# An antibody Fv against a putative Se/S carrier protein

The starting design is an antibody Fv set against a putative Se/S carrier protein-like domain-containing protein from Oscillospiraceae. All structures and outcomes here are computed, and real binding may differ.

Target: MLEKRKWLLLTFYTTAGVMALERTCTQAGLPGRIVPVPRSITADCGMAWRCEPSLRQQVVPLADPNEVMGIYELEI

Starting design: VH: QVQLVQSGAEVKKPGSSVKVSCKASGYTFASRPMHWVRQAPGQGLEWIGYIFPSYGITEYNQNFKDKATITADESTNTAYMELSSLRSEDTAFYFCARGGTILAYWGQGTTVTVSS VL: DIQLTQSPSSLSASVGDRVTMSCKSSQSDSGGILLEYYLAWYQQKPGKAPKLLIYWVDVLQSGVPSRFSGSGSGTDFTLTISSLQPEDIATYYCHQGYLPPTFGGGTKLEIK

Predicted starting complex, target first:
Amino acid sequence: MLEKRKWLLLTFYTTAGVMALERTCTQAGLPGRIVPVPRSITADCGMAWRCEPSLRQQVVPLADPNEVMGIYELEI
Amino acid sequence: QVQLVQSGAEVKKPGSSVKVSCKASGYTFASRPMHWVRQAPGQGLEWIGYIFPSYGITEYNQNFKDKATITADESTNTAYMELSSLRSEDTAFYFCARGGTILAYWGQGTTVTVSS
Amino acid sequence: DIQLTQSPSSLSASVGDRVTMSCKSSQSDSGGILLEYYLAWYQQKPGKAPKLLIYWVDVLQSGVPSRFSGSGSGTDFTLTISSLQPEDIATYYCHQGYLPPTFGGGTKLEIK
């Protein structure tokens, strides 16, 4: 089995919200990916930005708080 | 501009019900949760529940599961909260608020007074 | 459920004073949640809806005066007004937005 590792996830209400963060992070050279929200967090649908936890202080301030559903550090 | 406009004050007798409305404008109504919050006179704020219209999801504070029913009408961009079996302890200000983890936009509040 | 305890319950200060108030949570993190990213402060004047001041512990909401600031980590959070103004008379609530959302009991701020 692949080893689980800790990720920072920012979950979003809309695709437009997560794509806005993706664009800003790409422009800032901050790596990450758009992924579906893990079912372990919620049964609800949604999209998340997944990145290294070490980027937390750089990434979180770039997110619009009105678009963010939740912020997690999880092993997945 | 995001605006939340609530229905007017209500005076009700014990045992009756009341339905408070919250009409939203300035955003895509179904794409965000709408929360309801109670404040009894001179008291603090108490979360009642929310509805997330696009997913058909409602969640309630356990203390309100048998008291409150939250609904939404996407055709009119309006959320509703109905309180049943009213008692004098239900006398309070009731607010709607848009958001998830933060509540940046609030309605003006609706006073519900329950008296005999 | 995460409980928030605010202190003091009431506070009296003079115009120009530095004012601080406290919010303590019953737990810091649960289920991978980073509580600091759910912690906000609201100002409420009588007969009005609460107004968001600060979110994510220390980020100032647009349009809020810079004399307001937030700080804290773990379970201990603080709201500070660096120089009290007459219009700052209100009750202040901390709030955490994870499910179920909860509010602190409030700190009522008055002018001496």

Numbering is sequential along each chain. Binder residues are marked HC (heavy chain) or LC (light chain); unmarked residues are the target's.

CDR-L1 lies along the Gly70–Glu73 strand and reaches Arg56 and Val60 on a helix. LC Trp56 packs against Val60, Pro65 and their neighbours, while the heavy chain meets loop residues Tyr13 and Pro65–Glu67. Each round mutates the reference, the best design so far.

## Round 1

Problem: True or false: with leucine in place of HC Phe52, phenylalanine in place of LC Tyr37 and aspartate in place of LC Tyr38, predicted binding weakens.

Solution: True. No reliable pose emerges. The original rings touch Tyr13, Val60 and Gly70 respectively, and the tyrosines hydrogen-bond to Arg56 and the Ile71 backbone, so packing and polar contacts may both suffer.

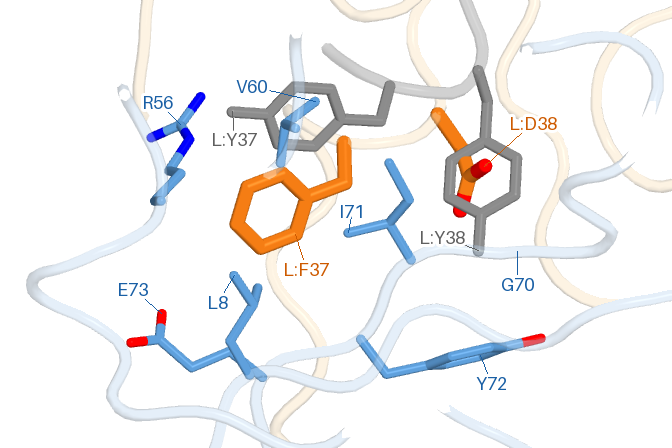
Phenylalanine at LC 37 and aspartate at LC 38 near Arg56 and Ile71, with old side chains gray, new ones orange and target residues blue. Each close-up shows one of several predicted models, with close polar atoms joined by dashes; the text counts only contacts that most of the models share.

## Round 2

Problem: Do glycine, asparagine and lysine in place of LC Ile33, Leu34 and Tyr37 leave predicted affinity intact?

Solution: No, it drops sharply, and the pose is uncertain. The mutations strip away hydrophobic side chains that cover Tyr72 and Ile71, and lysine may repel Arg56.

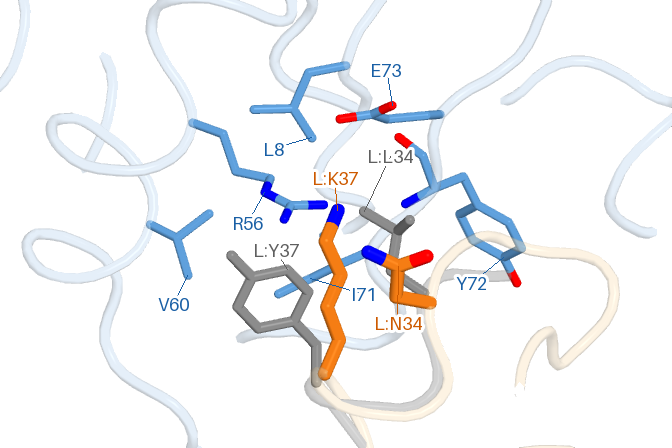
Lysine at LC 37 and asparagine at LC 34, overlaid on the earlier pose near Arg56 and Tyr72.

## Round 3

Problem: Assess whether proline in place of HC Ile102, with aspartate and serine in place of LC Leu34 and Tyr38, is likely to gain or lose affinity.

Solution: A large loss is predicted, with no dependable pose. The original residues pack against Pro65 and the strand, which these smaller replacements probably cover poorly.

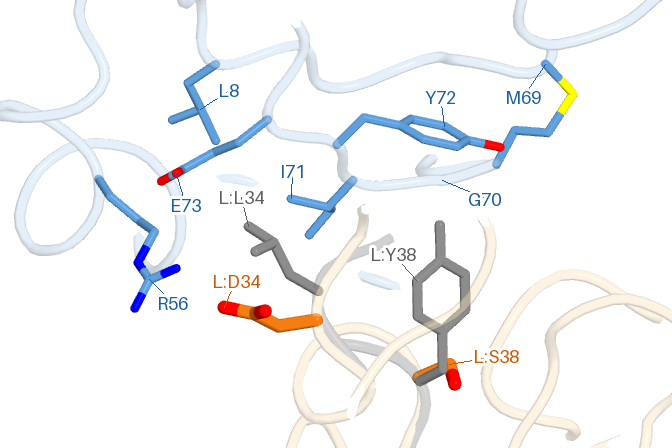
Aspartate at LC 34 and serine at LC 38, overlaid on the earlier pose near Gly70–Glu73.

## Round 4

Problem: Determine whether tyrosine and proline in place of HC Phe52 and Gly100, with phenylalanine in place of LC Tyr37, retain, exceed or fall short of the reference's predicted binding.

Solution: They fall short, and the placement is unclear. Phenylalanine lacks the hydroxyl that bonds to Arg56, though either heavy-chain mutation beside Tyr13 could also contribute.

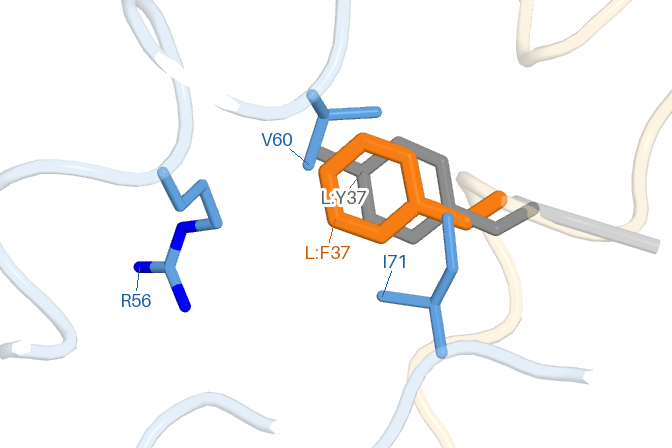
Phenylalanine at LC 37 beside Arg56, Val60 and Ile71.

## Round 5

Problem: True or false: tryptophan in place of HC Tyr55 and valine in place of LC Tyr37 weaken predicted binding.

Solution: True. Tryptophan reaches Asp44 and Met69, where tyrosine only grazes Cys45. Valine keeps Ile71 but loses Arg56 and Val60, which may outweigh that gain.

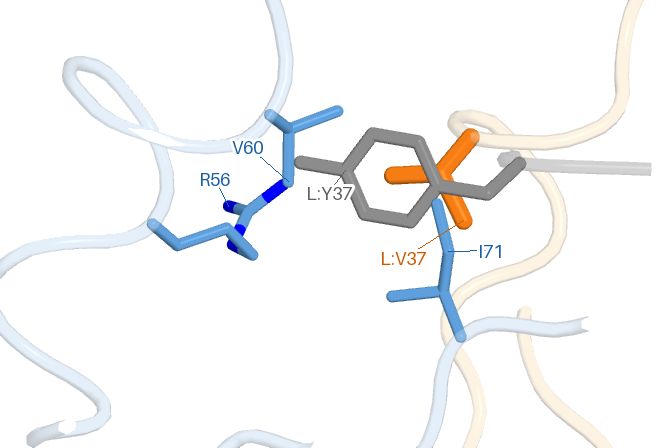
Valine at LC 37 with Arg56, Val60 and Ile71.

## Round 6

Problem: Do leucine and arginine in place of HC Phe52 and Gly99, with serine in place of LC Tyr55, preserve predicted affinity?

Solution: No, it falls steeply, leaving no trustworthy pose. The rings resting on Tyr13 and Pro65 are gone, and arginine may be too bulky where glycine skims Tyr13.

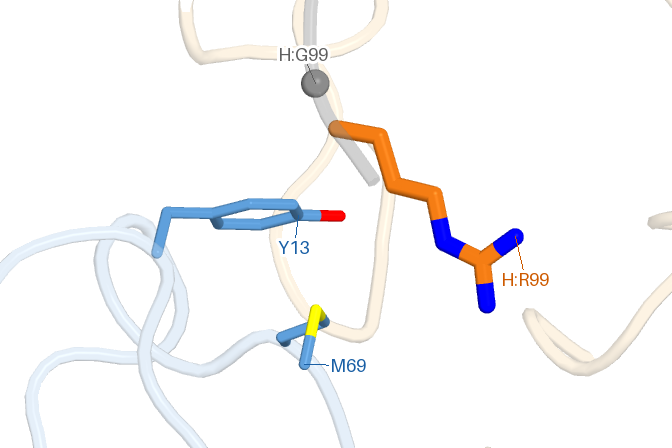
Arginine at HC 99 near Tyr13 and Met69.

## Round 7

Problem: Assess whether arginines in place of HC Phe52 and Tyr55 are likely to raise or lower affinity.

Solution: A gain is predicted, and this becomes the reference. HC Arg52 keeps the Tyr13 packing and adds a salt bridge to Asp44, against which HC Arg55 also packs. Positive charge seems to suit this acidic loop residue.

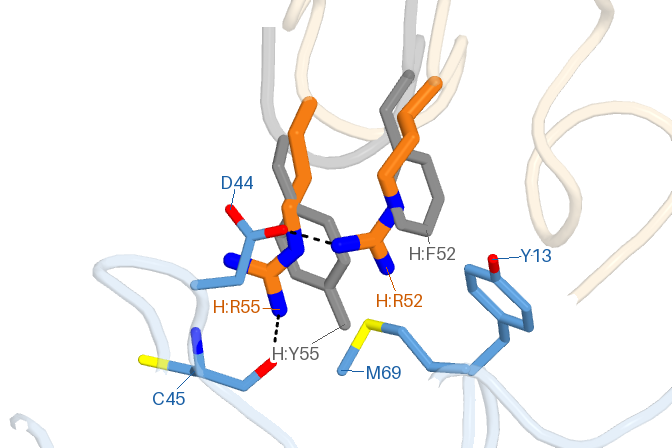
Arginines at HC 52 and 55 near Tyr13 and Asp44.

## Round 8

Problem: Determine how asparagine in place of HC Arg32, with tyrosines in place of LC Gly32 and Leu34, compares with the reference in predicted binding.

Solution: It roughly matches the reference, which stays. Asparagine gives up the Glu67 salt bridge and the Asn66 backbone bond. LC Tyr32 adds packing on Tyr72 and Leu74, and LC Tyr34 hydrogen-bonds to Glu73, perhaps compensating.

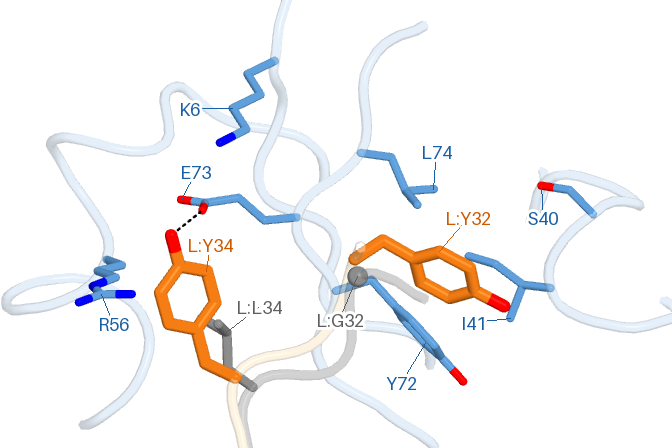
Tyrosines at LC 32 and 34 beside Tyr72, Glu73 and Leu74.

## Round 9

Problem: True or false: tyrosine in place of HC Gly100, with glutamate and glutamine in place of LC Tyr37 and Tyr55, weakens predicted binding.

Solution: True, greatly, and the pose is unresolved. Glutamate could pair with Arg56, but the rings covering Val60, Ile71 and Pro65 disappear. The new tyrosine may also crowd Tyr13 and Val68.

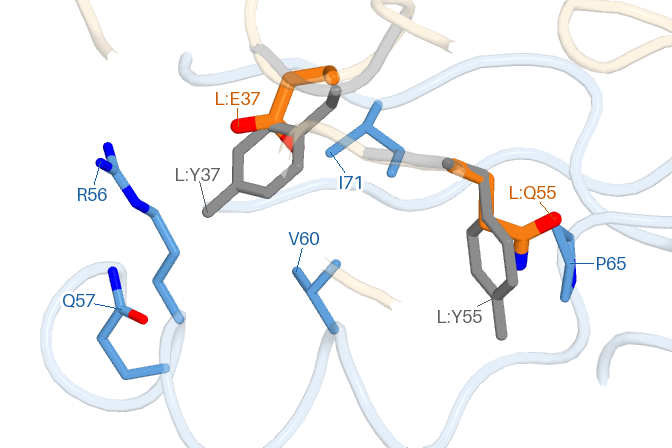
Glutamate at LC 37 and glutamine at LC 55, overlaid on the earlier pose near Arg56 and Pro65.

## Round 10

Problem: Do isoleucine, lysine and threonine in place of LC Leu34, Leu35 and Tyr98 leave predicted affinity intact?

Solution: It actually increases, and all three carry forward. LC Ile34 keeps Arg56 and Glu73, adds packing on Ile71 and Tyr72, and bonds backbone to backbone with Ile71. Its branched side chain may favor strand pairing. The other two make no lasting target contact, though indirect effects remain possible.

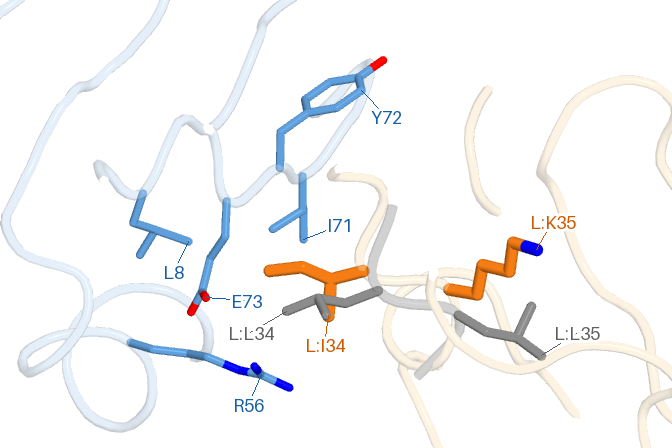
Isoleucine at LC 34 and lysine at LC 35, with Arg56 and Ile71–Glu73.

## Round 11

Problem: Assess the likely effect on affinity of serine and asparagine in place of HC Pro33 and Arg52, with aspartate in place of LC Tyr38.

Solution: A large loss is predicted, and the pose shifts. Serine only brushes Tyr13, and aspartate moves from tyrosine's Gly70–Ile71 site to Tyr72. Both Asp44 salt bridges vanish, including one HC Arg55 makes in the reference. New hydrogen bonds to Tyr13, Met69 and Glu73 apparently cannot compensate.

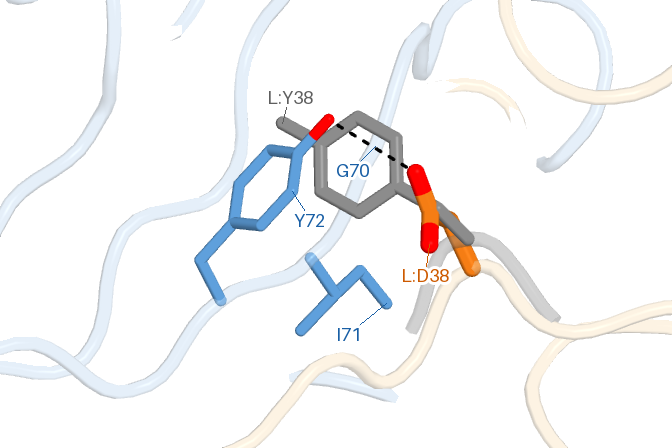
Aspartate at LC 38 near Gly70–Tyr72, with the old binder overlaid on the new pose.

## Round 12

Problem: Determine whether tyrosine and serine in place of HC Arg52 and Arg55, with serine in place of LC Ile34, retain the reference's predicted binding.

Solution: They fall far short. Tyrosine packs on Tyr13, but neither Asp44 salt bridge survives, and LC Ser34 merely grazes Ile71. Both sites probably contribute.

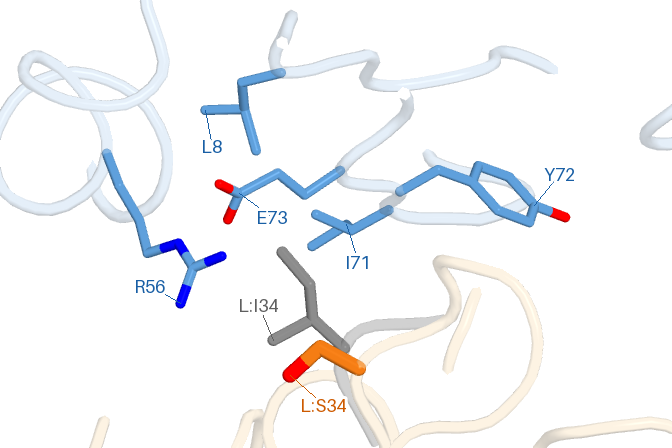
Serine at LC 34 beside Arg56 and Ile71–Glu73.

## Round 13

Problem: True or false: asparagine in place of HC Arg52 and aspartate in place of LC Tyr38 weaken predicted binding.

Solution: True, severely, even without round 11's serine. Asparagine loses Asp44, and aspartate hardly reaches Gly70 or Ile71. The backbone bond of LC Ile34 slips from Ile71 to Glu73, suggesting disturbed strand pairing.

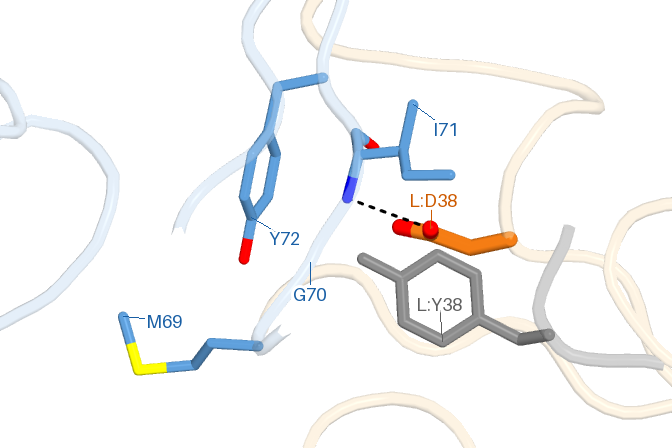
Aspartate at LC 38 beside Gly70 and Ile71.

## Round 14

Problem: Does predicted affinity survive glycine, valine and arginine in place of HC Pro33, Ile57 and Ile102?

Solution: No, it drops heavily, without a credible pose. HC Ile57 only skims Asp44, so likelier causes are removing proline from Tyr13 and putting charge against nonpolar Pro65.

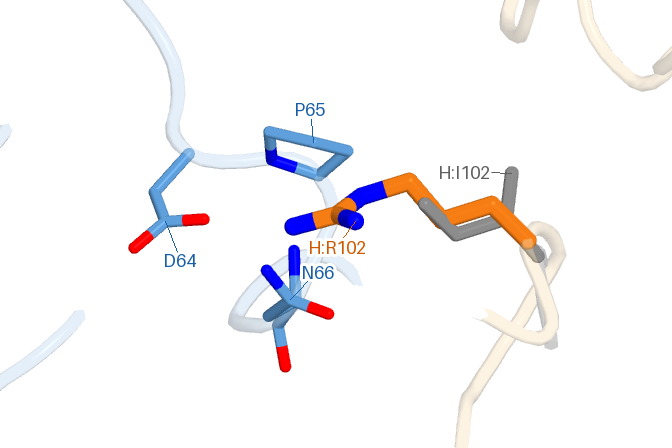
Arginine at HC 102, overlaid on the earlier pose near Pro65.

## Round 15

Problem: Assess whether leucine in place of HC Ile102, with methionine and isoleucine in place of LC Ile34 and Tyr37, is likely to gain or lose affinity.

Solution: A large loss is predicted. Leucine still covers Pro65, but methionine loses the packing and backbone bond with Ile71, and LC Ile37 loses Arg56. Hydrophobicity alone seems insufficient.

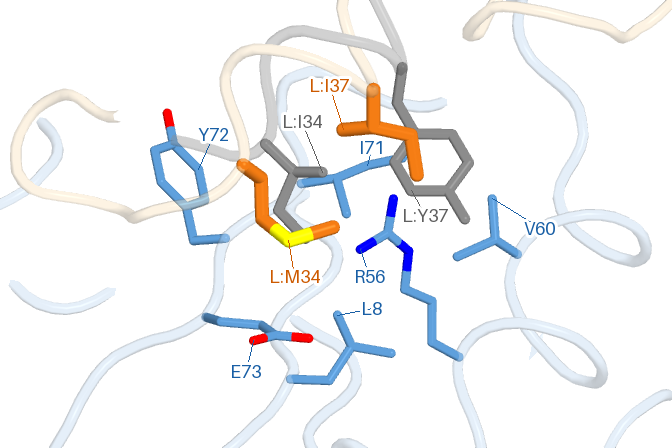
Methionine at LC 34 and isoleucine at LC 37 near Arg56 and Ile71.

## Round 16

Problem: Determine how histidine and phenylalanine in place of HC Arg52 and Ile102, with aspartate in place of LC Glu36, compare with the reference in predicted binding.

Solution: They fall far short, and the pose is doubtful. Mostly neutral histidine and shorter aspartate may weaken the salt bridges to Asp44 and Arg56, while phenylalanine may crowd Pro65.

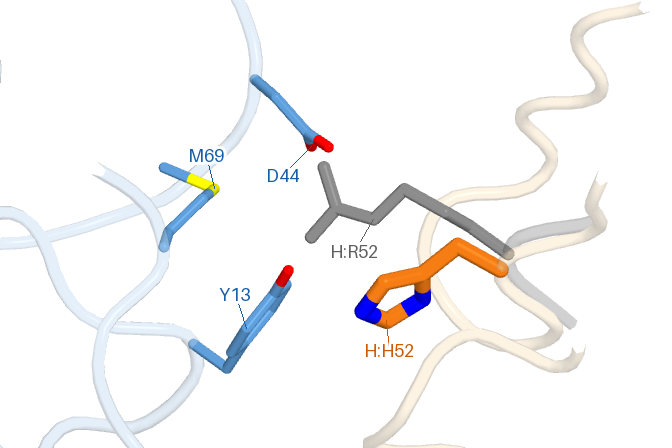
Histidine at HC 52, overlaid on the earlier pose near Tyr13 and Asp44.

## Round 17

Problem: True or false: isoleucine in place of HC Thr101, with glycine and lysine in place of LC Ser30 and Gly32, weakens predicted binding.

Solution: False; it strengthens, giving a new reference. Isoleucine packs on Val68, Met69 and Gly70, where threonine makes only glancing contact. Lysine keeps the Glu73 backbone bond and reaches Leu74, while LC 30 stays off the target. LC Trp56 also gains hydrogen bonds to the Val60 and Ala63 backbones, so the credit may be shared.

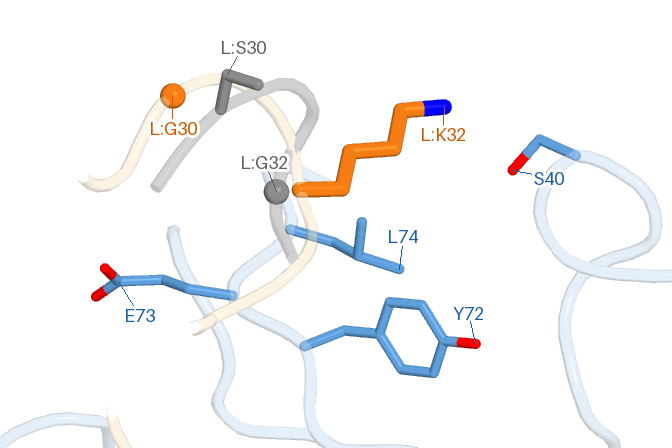
Lysine at LC 32 and glycine at LC 30, with Glu73 and Leu74.

## Round 18

Problem: Do serine, aspartate and serine in place of HC Ala30, Ser31 and Ile57 leave predicted affinity intact?

Solution: Yes, it is about the same, and the reference stays. Aspartate firms up a faint contact with Thr14, while the other two positions have no consistent target contact before or after.

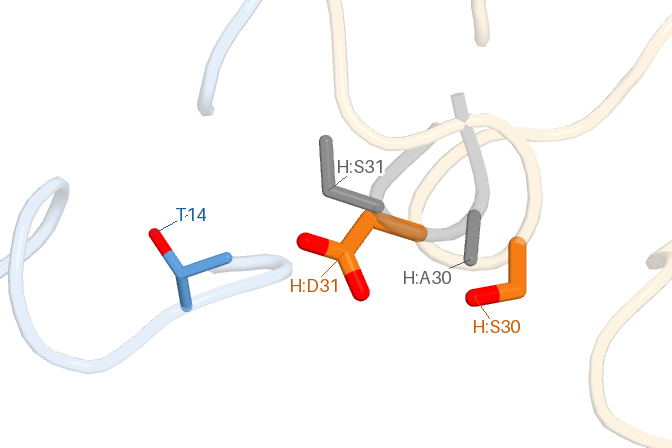
Aspartate at HC 31 and serine at HC 30, with Thr14.

## What this target wants

The best design carries the mutations of rounds 7, 10 and 17. It is predicted to bind far better than the start, with a confidently modelled interface.

Final design: VH: QVQLVQSGAEVKKPGSSVKVSCKASGYTFASRPMHWVRQAPGQGLEWIGYIRPSRGITEYNQNFKDKATITADESTNTAYMELSSLRSEDTAFYFCARGGIILAYWGQGTTVTVSS VL: DIQLTQSPSSLSASVGDRVTMSCKSSQSDGGKIIKEYYLAWYQQKPGKAPKLLIYWVDVLQSGVPSRFSGSGSGTDFTLTISSLQPEDIATYYCHQGTLPPTFGGGTKLEIK

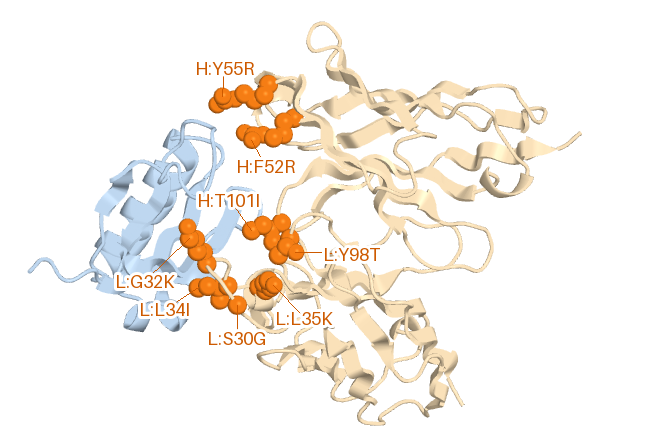
The final complex, target pale blue and binder pale orange, with side chains that differ from the start as orange spheres.

No mutation is tested alone, so individual roles are inferred. Along the strand, the predictions favor isoleucine at LC 34, tyrosine at LC 38, and a side chain at LC 32 long enough to reach Leu74. At the helix, they favor LC Tyr37, whose ring packs while its hydroxyl bonds to Arg56, with LC Glu36 and Trp56 retained.

On the heavy chain, they favor arginines at HC 52 and 55 for Asp44, HC Pro33 against Tyr13, and isoleucines at HC 101 and 102 over Val68–Gly70 and Pro65. They argue against small polar residues at LC 34 or 38, replacing either LC Tyr37 or LC Tyr55, and removing the positive charge facing Asp44.